# Reshaping an antibody interface against an MGMT family protein

Our starting design is an antibody Fv whose loops sit across helices and neighbouring loops of the target, an MGMT family protein. Every structure here is computed, and every verdict on binding rests on a prediction about the interface rather than a measurement.

The target: MSDFAGRVYDLLLKVPEGKVTTYKVLAEMLGTKAYRAVGQVLKRNPDAPKVPCHRVVNSDGRLGGFMGERDGEAIEKKINLLRKEGVVVKDGQVMRFEKLLWKGEEKE

The starting design: VH: QVQLQQSGPELEKPGASVKISCKASGYSFTNSVMNWVKQSHGKSLEWIGLIYVGNGFTSYNQKFRGKATLTVDKSSSTAYMDLLSLTSEDSAVYFCARHEIGSVLKEYWGSGTPVTVSS VL: DIELTQSPAIMSASPGEKVTMTCSASSSVIIVHWYQQKSGTSPKRWIYDTSNLDSGVPGRFSGSGSGNSYSLTISSVEAEDDATYYCQQVLNEPITFGSGTKVEIK

Here is the predicted structure of the unmutated complex.
Amino acid sequence: MSDFAGRVYDLLLKVPEGKVTTYKVLAEMLGTKAYRAVGQVLKRNPDAPKVPCHRVVNSDGRLGGFMGERDGEAIEKKINLLRKEGVVVKDGQVMRFEKLLWKGEEKE
Amino acid sequence: QVQLQQSGPELEKPGASVKISCKASGYSFTNSVMNWVKQSHGKSLEWIGLIYVGNGFTSYNQKFRGKATLTVDKSSSTAYMDLLSLTSEDSAVYFCARHEIGSVLKEYWGSGTPVTVSS
Amino acid sequence: DIELTQSPAIMSASPGEKVTMTCSASSSVIIVHWYQQKSGTSPKRWIYDTSNLDSGVPGRFSGSGSGNSYSLTISSVEAEDDATYYCQQVLNEPITFGSGTKVEIK
Repeated sequence: MSDFAGRVYDLLLKVPEGKVTTYKVLAEMLGTKAYRAVGQVLKRNPDAPKVPCHRVVNSDGRLGGFMGERDGEAIEKKINLLRKEGVVVKDGQVMRFEKLLWKGEEKE
Repeated sequence: QVQLQQSGPELEKPGASVKISCKASGYSFTNSVMNWVKQSHGKSLEWIGLIYVGNGFTSYNQKFRGKATLTVDKSSSTAYMDLLSLTSEDSAVYFCARHEIGSVLKEYWGSGTPVTVSS
Repeated sequence: DIELTQSPAIMSASPGEKVTMTCSASSSVIIVHWYQQKSGTSPKRWIYDTSNLDSGVPGRFSGSGSGNSYSLTISSVEAEDDATYYCQQVLNEPITFGSGTKVEIK
């Protein structure tokens, strides 16, 4: 039996290194459009970056917050985690977002 | 137009197994979640489990672990449910239900597969 | 498992009447979906995420609620609304459906 937070974290663990996903994809994989509820679960992630909430961005490819913060220090940490995985961010935007977007497929 | 075509009615003996198919026609099979639902005659709906078609990952209602196995064949756009060790309690209509990811959360249901276990 | 209890189990209504049915969850579920099922057919998602009407659903339908208490209202029933309605929660495993409310239109 898995509660909502546990289900979100389990899906996140499937997002490959070098890919990003969105609040929309995660919510819709659970059968809902409750994007904000997913966001609240990500704020409370007890095991970042092992549970990789840094890989979650907005549907337009722009960075959202990280661990409940949207300030420069939190955002820089998110950017650094993404860069270590080969994901380039410029001016708050994930570069090549459409190519890097994970929608629930297997690694290629 | 997305349609889900389920295999036809099954009549089986106790102890037998059945494999129910759910063939999707439409745009993207891999960007979806396939749920399976049981409805016993005159009763409510009971969730069996789901499969994330894109990665094959499954999640089951614990009541159906060991009873149901969910698989997909991407090349034929078909999802399957195996029911094992049938008893009269397995007599029901079984539905597949698909919702899409990354679009408008559209949801499609198959017409149902009746399974009757005689005894 | 989260149990969804619907009330009433069965109701009758005449065309033009307002009907309201409830869905009570054994613990908080954040949102529910509602399904309409007519006799001999598969269920059809009718309302998603508590209050959003699915495509093609008449405006006389509405949904509301939060936490563990949800409702579906038909402001002025029509003959085509004769069906069984089920609520569903999807955020917790196992996914569960309500016990159902059968609406009979006279």

Numbering runs sequentially along each chain, without an antibody numbering scheme. Heavy-chain CDR-H2 lies against target Leu11, Lys14 and Met29 and hydrogen-bonds to the target's C-terminal tail. CDR-H3 covers the target from Lys24 to Lys33. Light-chain CDR-L2 meets target Thr32 and Lys33, while CDR-L3 holds the target's N-terminal end at Ser2, Phe4 and Arg7.

Each round changes the parent sequence, meaning the best design so far, and is judged against it.

## Round 1: heavy-chain N55R + light-chain E93Q

Heavy-chain Asn55 hydrogen-bonds to the backbone of target Gly104, and light-chain Glu93 forms a salt bridge with target Arg7. With arginine and glutamine in their places, the design is expected to be a much weaker binder.

Arg55 rests on target Glu106 without the Gly104 bonds. Gln93 still touches Arg7 but cannot pair with its charge. Either loss could explain the drop.

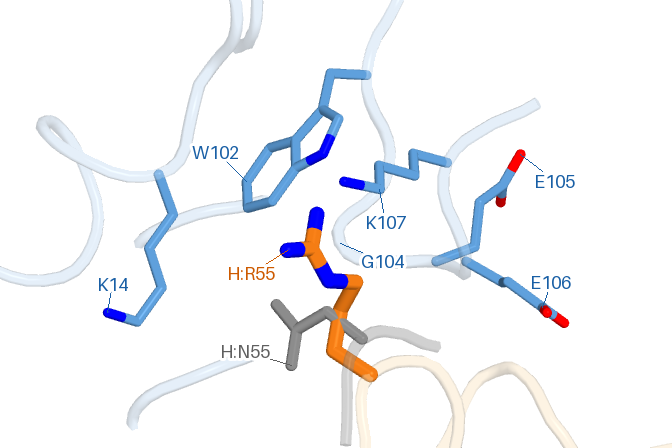
Heavy-chain N55R near target Gly104 and Glu106, with the old side chain gray, the new one orange and target residues blue. In every panel, a dashed line is a polar contact in that particular model; the discussion ignores those that don't recur across predictions.

## Round 2: heavy-chain N55Y + light-chain L91I

Now heavy-chain Asn55, the partner of target Gly104, becomes tyrosine. Light-chain Leu91, lying against target Phe4 and Thr32, becomes isoleucine. The result is expected to be a stronger binder, and we carry both changes forward.

Tyr55 keeps the backbone bond to Gly104 and spreads against target Lys14, Trp102 and Glu105. Ile91 keeps Phe4 but leaves Thr32. The gain may come from wider packing or from isoleucine's fit; we cannot separate them.

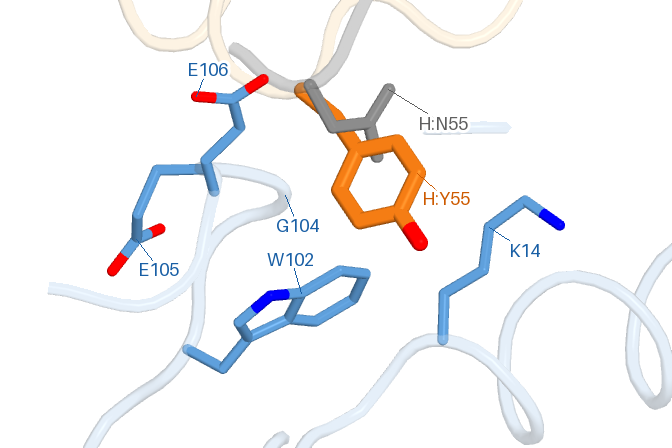
Heavy-chain N55Y among target Lys14, Trp102, Gly104 and Glu105.

## Round 3: light-chain I31L + N92Y

Light-chain Ile31 only grazes target Thr32, while Asn92 touches target Asp3 and hydrogen-bonds to the Phe4 backbone. Replacing them gives what is expected to be a much weaker binder.

Leu31 remains peripheral. Tyr92 lies on target Met1 and Asp3 without asparagine's hydrogen bond, and light-chain Ile91 switches its backbone bond from target Arg7 to Phe4. The ring may be unsettling CDR-L3.

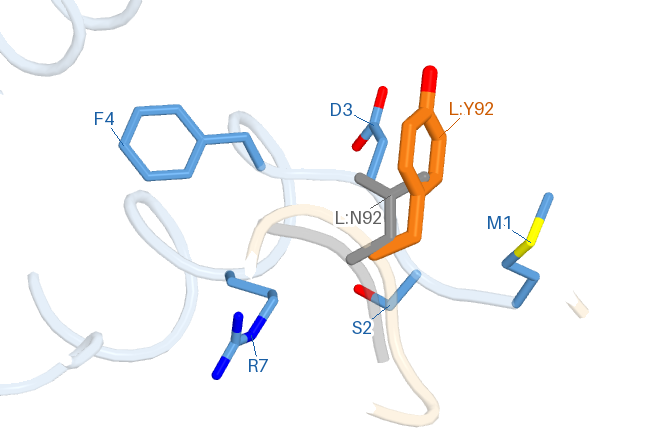
Light-chain N92Y beside target Met1, Asp3 and Phe4.

## Round 4: heavy-chain L50Y + Y55K

Heavy-chain Leu50 has no lasting contact with the target, whereas Tyr55 rests against target Lys14, Trp102 and the tail. This variant is expected to be a far weaker binder.

Its placement is too uncertain to read contacts. Lysine may be repelled by target Lys14, or Tyr50 may crowd the antibody's own loops.

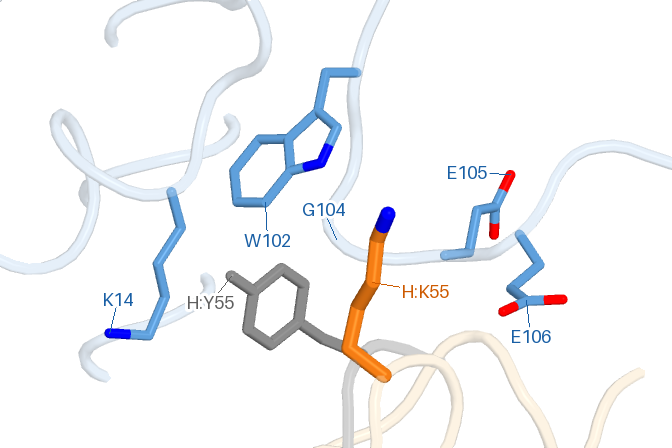
Heavy-chain Y55K, with target Lys14, Trp102 and Gly104.

## Round 5: heavy-chain Y52W + light-chain I91V

Heavy-chain Tyr52 sits on target Leu11 and Met29 and hydrogen-bonds to the Met29 backbone. Light-chain Ile91 leans on target Phe4. Enlarge the first and trim the second, and we expect a much weaker binder.

No reliable arrangement emerges. Tryptophan is bulkier and lacks tyrosine's hydroxyl, while valine offers Phe4 less surface, so either could be responsible.

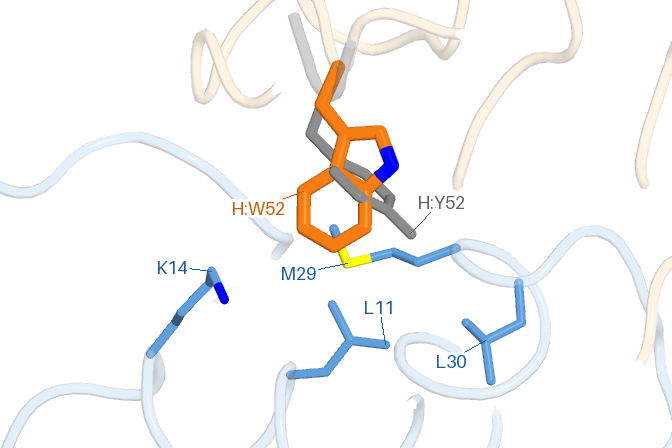
Heavy-chain Y52W, with target Leu11 and Met29.

## Round 6: heavy-chain G54P + G102N

Both heavy-chain glycines hydrogen-bond through their backbones, Gly54 to target Glu106 and Gly102 to target Glu28. With proline and asparagine, the design is expected to bind about as well, and we keep the parent sequence.

Pro54, which has no backbone amide hydrogen, loses its contact. Asn102 retains the Glu28 bond and adds packing against target Val25, perhaps offsetting the looser tail.

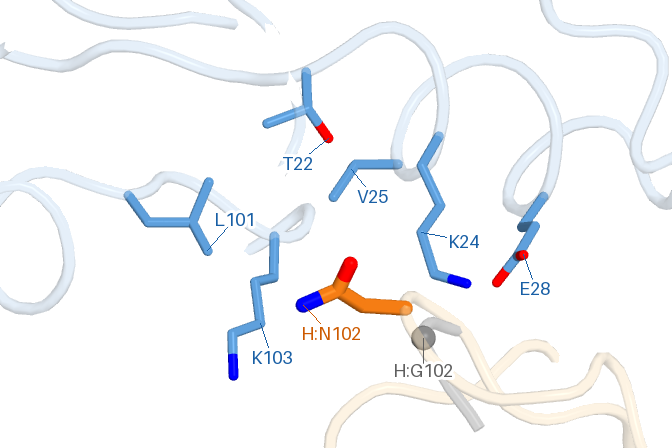
Heavy-chain G102N near target Lys24, Val25 and Glu28.

## Round 7: light-chain D49E + I91Y

Light-chain Asp49 hydrogen-bonds to target Thr32 and the Lys33 backbone, and Ile91 touches target Phe4. Both grow here, and the variant is expected to be a far weaker binder.

The prediction cannot place it with confidence. Glutamate keeps the charge but may overshoot aspartate's partners, and tyrosine may be too large beside Phe4.

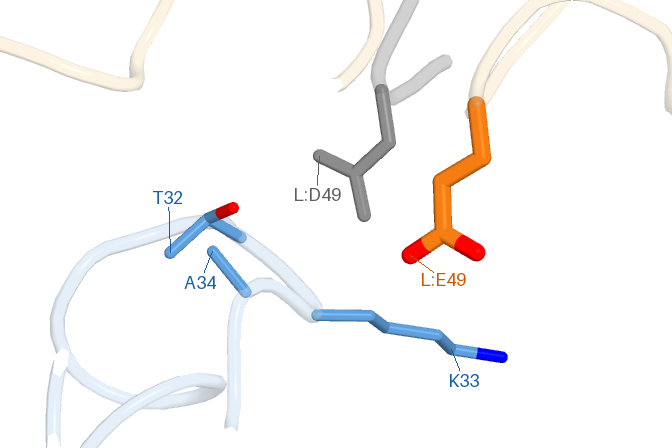
Light-chain D49E, with target Thr32, Lys33 and Ala34.

## Round 8: heavy-chain V104A

Heavy-chain Val104 just brushes target Lys33. Cut back to alanine, it yields what is expected to be a stronger binder, so V104A joins the parent sequence.

Ala104 brushes Lys33 too, and the contacts do not explain the gain. Possibly a smaller side chain lets CDR-H3 settle more comfortably.

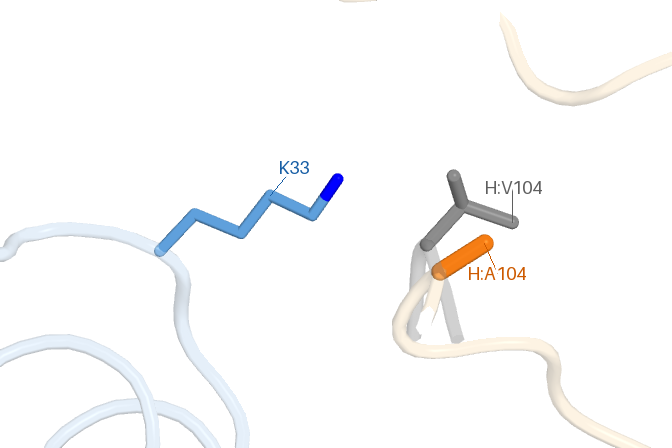
Heavy-chain V104A beside target Lys33.

## Round 9: heavy-chain G54R + F57S

We return to heavy-chain Gly54, backbone-bonded to target Glu106, and also change Phe57, which lies against target Lys14. A much weaker binder is expected.

Arg54 touches target Gly104 and Glu105, but the backbone bonds from heavy-chain positions 54 and 55 disappear. Ser57 hardly reaches Lys14. Round 6 lost those same bonds without a net penalty, which makes the missing ring a suspect, though arginine may also hurt.

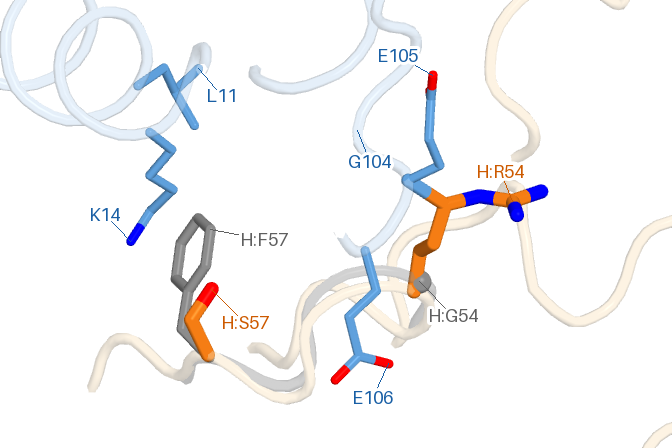
Heavy-chain G54R + F57S near target Lys14, Gly104, Glu105 and Glu106.

## Round 10: heavy-chain Y55V

Heavy-chain Tyr55 now covers target Lys14, Trp102 and Gly104 through Glu106. The valine version is expected to be a comparable binder, and the parent sequence stays.

Val55 gives up that packing but keeps the backbone bond to Gly104, while heavy-chain Val33 gains contact with target Met29. So the ring appears dispensable here: extensive contact need not mean a large contribution.

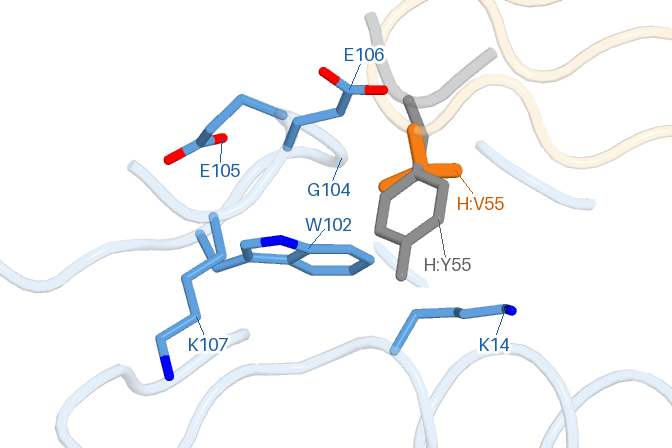
Heavy-chain Y55V among target Lys14, Trp102 and Gly104.

## Round 11: heavy-chain H99F

Heavy-chain His99 hydrogen-bonds to the backbone of target Glu28 and touches target Gly31. With phenylalanine as the only change, the design is expected to be a far weaker binder.

There is no dependable pose to inspect. Phenylalanine cannot make histidine's hydrogen bond, so this site probably needs the polar ring, its smaller size, or both.

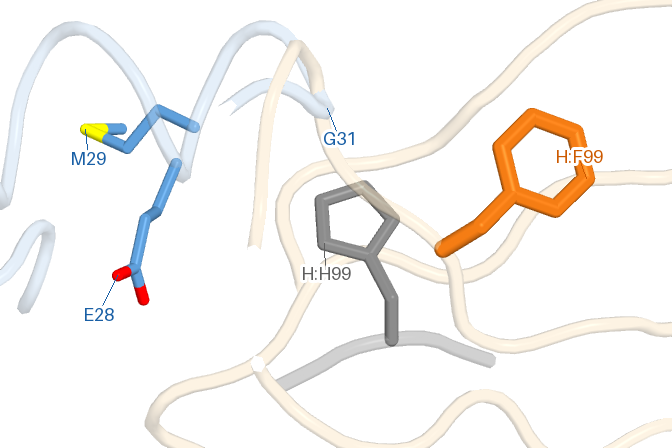
Heavy-chain H99F laid onto the earlier design's pose, with target Glu28, Met29 and Gly31.

## Round 12: heavy-chain S103K + light-chain V90I

In the parent sequence, heavy-chain Ser103 bonds through its backbone to target Glu28, as light-chain Val90 does to target Arg7. This pair of changes is expected to make a weaker binder.

Despite the opposite charges, Lys103 scarcely meets Glu28. Ile90 keeps its bond and reaches target Thr32, but light-chain Ile91 and Asn92 lose their bonds to target Arg7 and Phe4. Extra bulk may be nudging CDR-L3 aside, although the lost Glu28 bond could also matter.

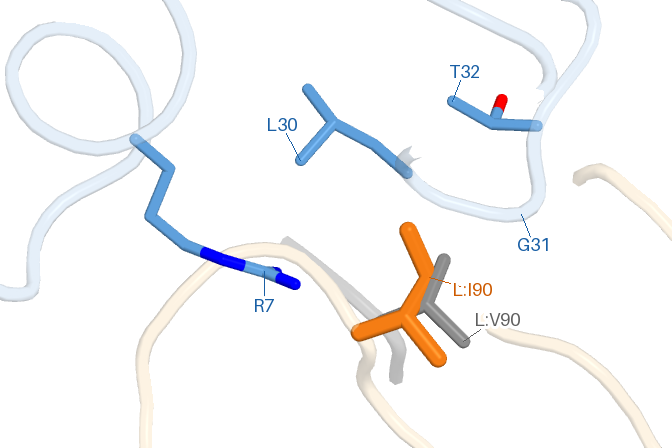
Light-chain V90I near target Arg7 and Thr32.

## Round 13: heavy-chain Y55D + S103R

Here charges replace heavy-chain Tyr55, against target Trp102 and the tail, and Ser103, bonded to target Glu28. We expect a much weaker binder.

The modelled complex is too uncertain to interpret. Aspartate may be unwelcome near target Glu105 and Glu106, or arginine may not fit within CDR-H3.

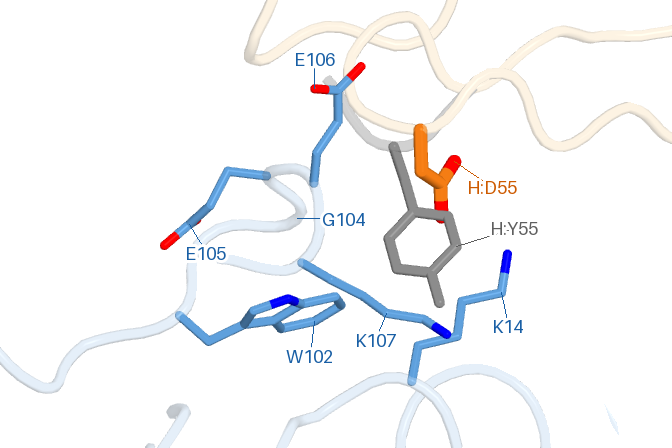
Heavy-chain Y55D, with target Lys14, Glu105 and Glu106.

## Round 14: light-chain V90Q + E93Q

Both light-chain residues hold target Arg7, Val90 by its backbone and Glu93 by a salt bridge. With glutamine at each, the design is expected to be a far weaker binder.

Gln90 keeps its bond and touches target Gly31. Gln93 stays against Arg7 without the salt bridge. As in round 1, the lost charge is a plausible cause, but it again comes with a second change.

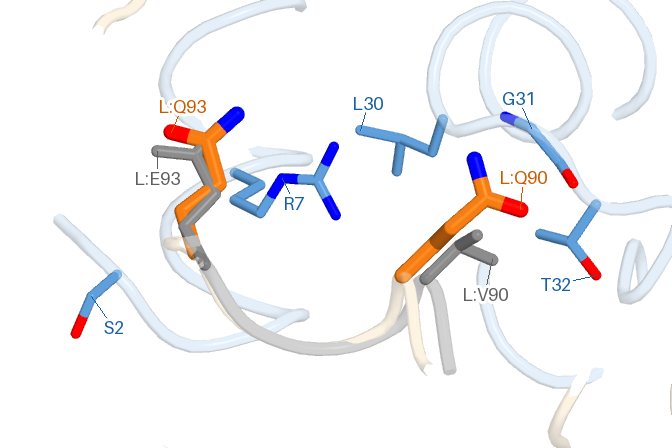
Light-chain V90Q + E93Q around target Ser2, Arg7 and Gly31.

## Round 15: light-chain V90W

Now light-chain Val90, with its backbone bond to target Arg7, changes alone. The tryptophan variant is expected to be a much weaker binder.

Trp90 retains that bond and adds packing against target Phe4 and Thr32, yet light-chain Asn92 loses its bond to Phe4. Together with the isoleucine and glutamine variants, this suggests there is little room for anything larger than valine.

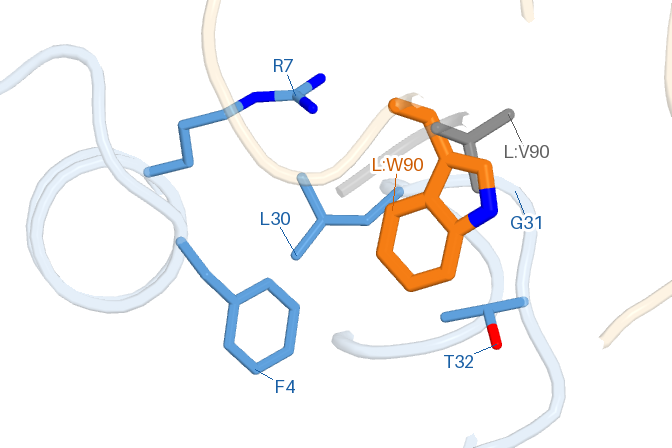
Light-chain V90W beside target Phe4, Arg7 and Thr32.

## Round 16: heavy-chain F57D + light-chain I91L

Heavy-chain Phe57, on target Lys14, becomes aspartate, and light-chain Ile91, on target Phe4, returns to leucine. The expectation is a far weaker binder.

The whole pose shifts. Asp57 finds no steady partner, and Leu91 lands on target Tyr9. Leucine suited the starting pose, so losing the Phe57 ring may drive the shift, though this pair cannot establish that.

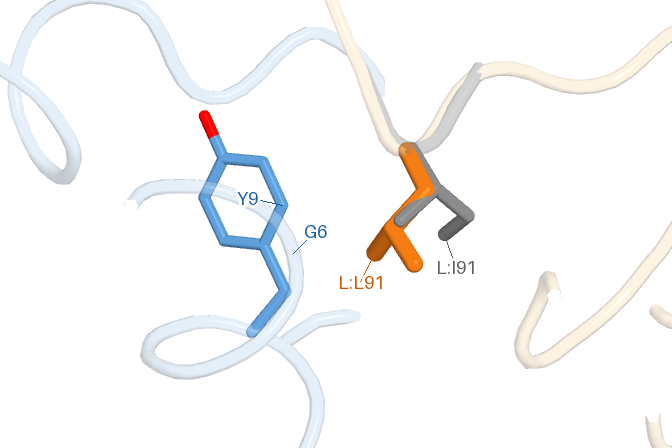
Light-chain I91L near target Gly6 and Tyr9, with the old binder laid onto the new pose.

## Round 17: heavy-chain S103Q + light-chain E93Y

Heavy-chain Ser103 bonds to target Glu28, while light-chain Glu93 holds target Ser2 and pairs with Arg7. Their replacement is expected to produce a much weaker binder.

Both new residues keep their backbone bonds, and Tyr93 still lies against Ser2 and Arg7. The salt bridge is gone, suggesting that packing cannot replace it, though Gln103 may share the blame.

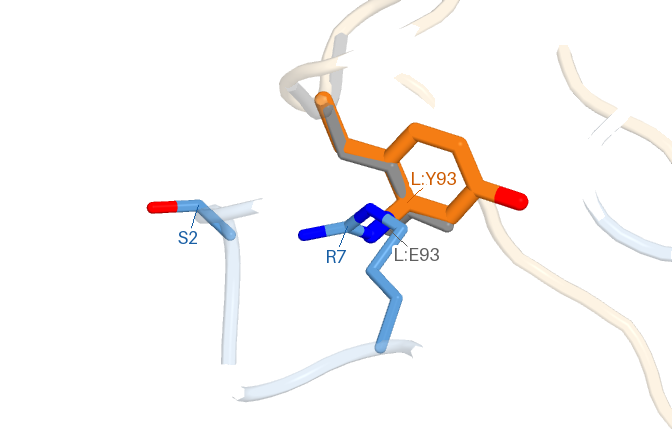
Light-chain E93Y beside target Ser2 and Arg7.

## Round 18: heavy-chain N31Y + L105F

Heavy-chain Asn31 only skims target Lys103, while Leu105 rests on target Glu28, Gly31, Thr32 and Lys33. With aromatic rings at both, the design is expected to be a stronger binder, and both changes are kept.

Tyr31 now lies against target Lys103 and Glu105, and Phe105 keeps leucine's partners. The rings may extend the interface edge and fill an existing site more fully, but neither is tested alone.

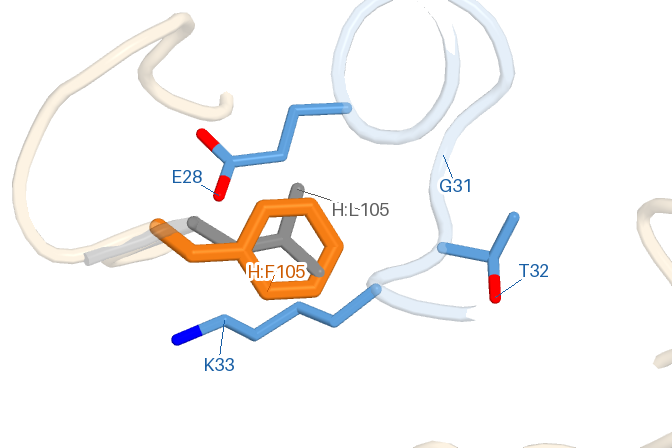
Heavy-chain L105F against target Glu28, Gly31, Thr32 and Lys33.

## What this target wants

The best design carries heavy-chain N31Y + N55Y + V104A + L105F and light-chain L91I. It is expected to be a much stronger binder than the starting design, and its interface is predicted with confidence.

Its sequence: VH: QVQLQQSGPELEKPGASVKISCKASGYSFTYSVMNWVKQSHGKSLEWIGLIYVGYGFTSYNQKFRGKATLTVDKSSSTAYMDLLSLTSEDSAVYFCARHEIGSAFKEYWGSGTPVTVSS VL: DIELTQSPAIMSASPGEKVTMTCSASSSVIIVHWYQQKSGTSPKRWIYDTSNLDSGVPGRFSGSGSGNSYSLTISSVEAEDDATYYCQQVINEPITFGSGTKVEIK

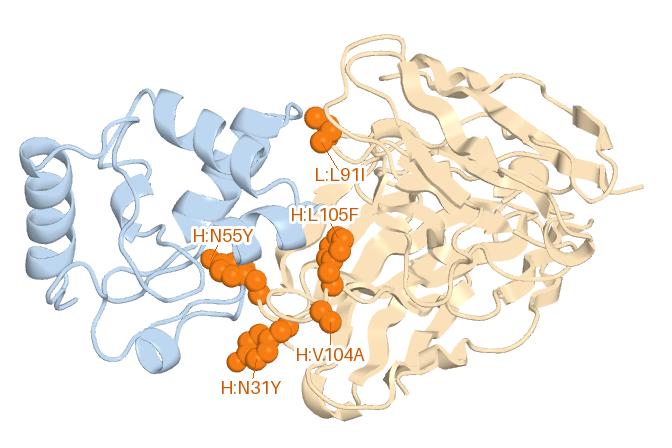
The whole final complex, with the target pale blue, the binder pale orange and side chains that differ from the start as orange spheres.

At the target's N-terminal end, the predictions favor a compact CDR-L3: light-chain Val90 and Ile91 offering their backbones to target Arg7, Asn92 bonding to target Phe4, and Glu93 supplying a negative charge for Arg7.

From target Glu28 to Lys33, they favor well-placed hydrogen-bonding side chains: heavy-chain Tyr52 and His99, and light-chain Asp49. Of these, only His99 is tested alone. Nearby, they favor small residues at heavy-chain 103 and 104 and a hydrophobic one at 105.

Around target Lys14 and the tail, the favored design offers rings at heavy-chain 31, 55 and 57, although valine does about as well at 55.

The predictions argue against enlarging light-chain 90 or putting a nonpolar ring at heavy-chain 99. On the evidence of paired changes, they also discourage neutralizing light-chain 93 and adding charges to CDR-H2. They favor adding packing only where it leaves the central hydrogen bonds and the salt bridge in place.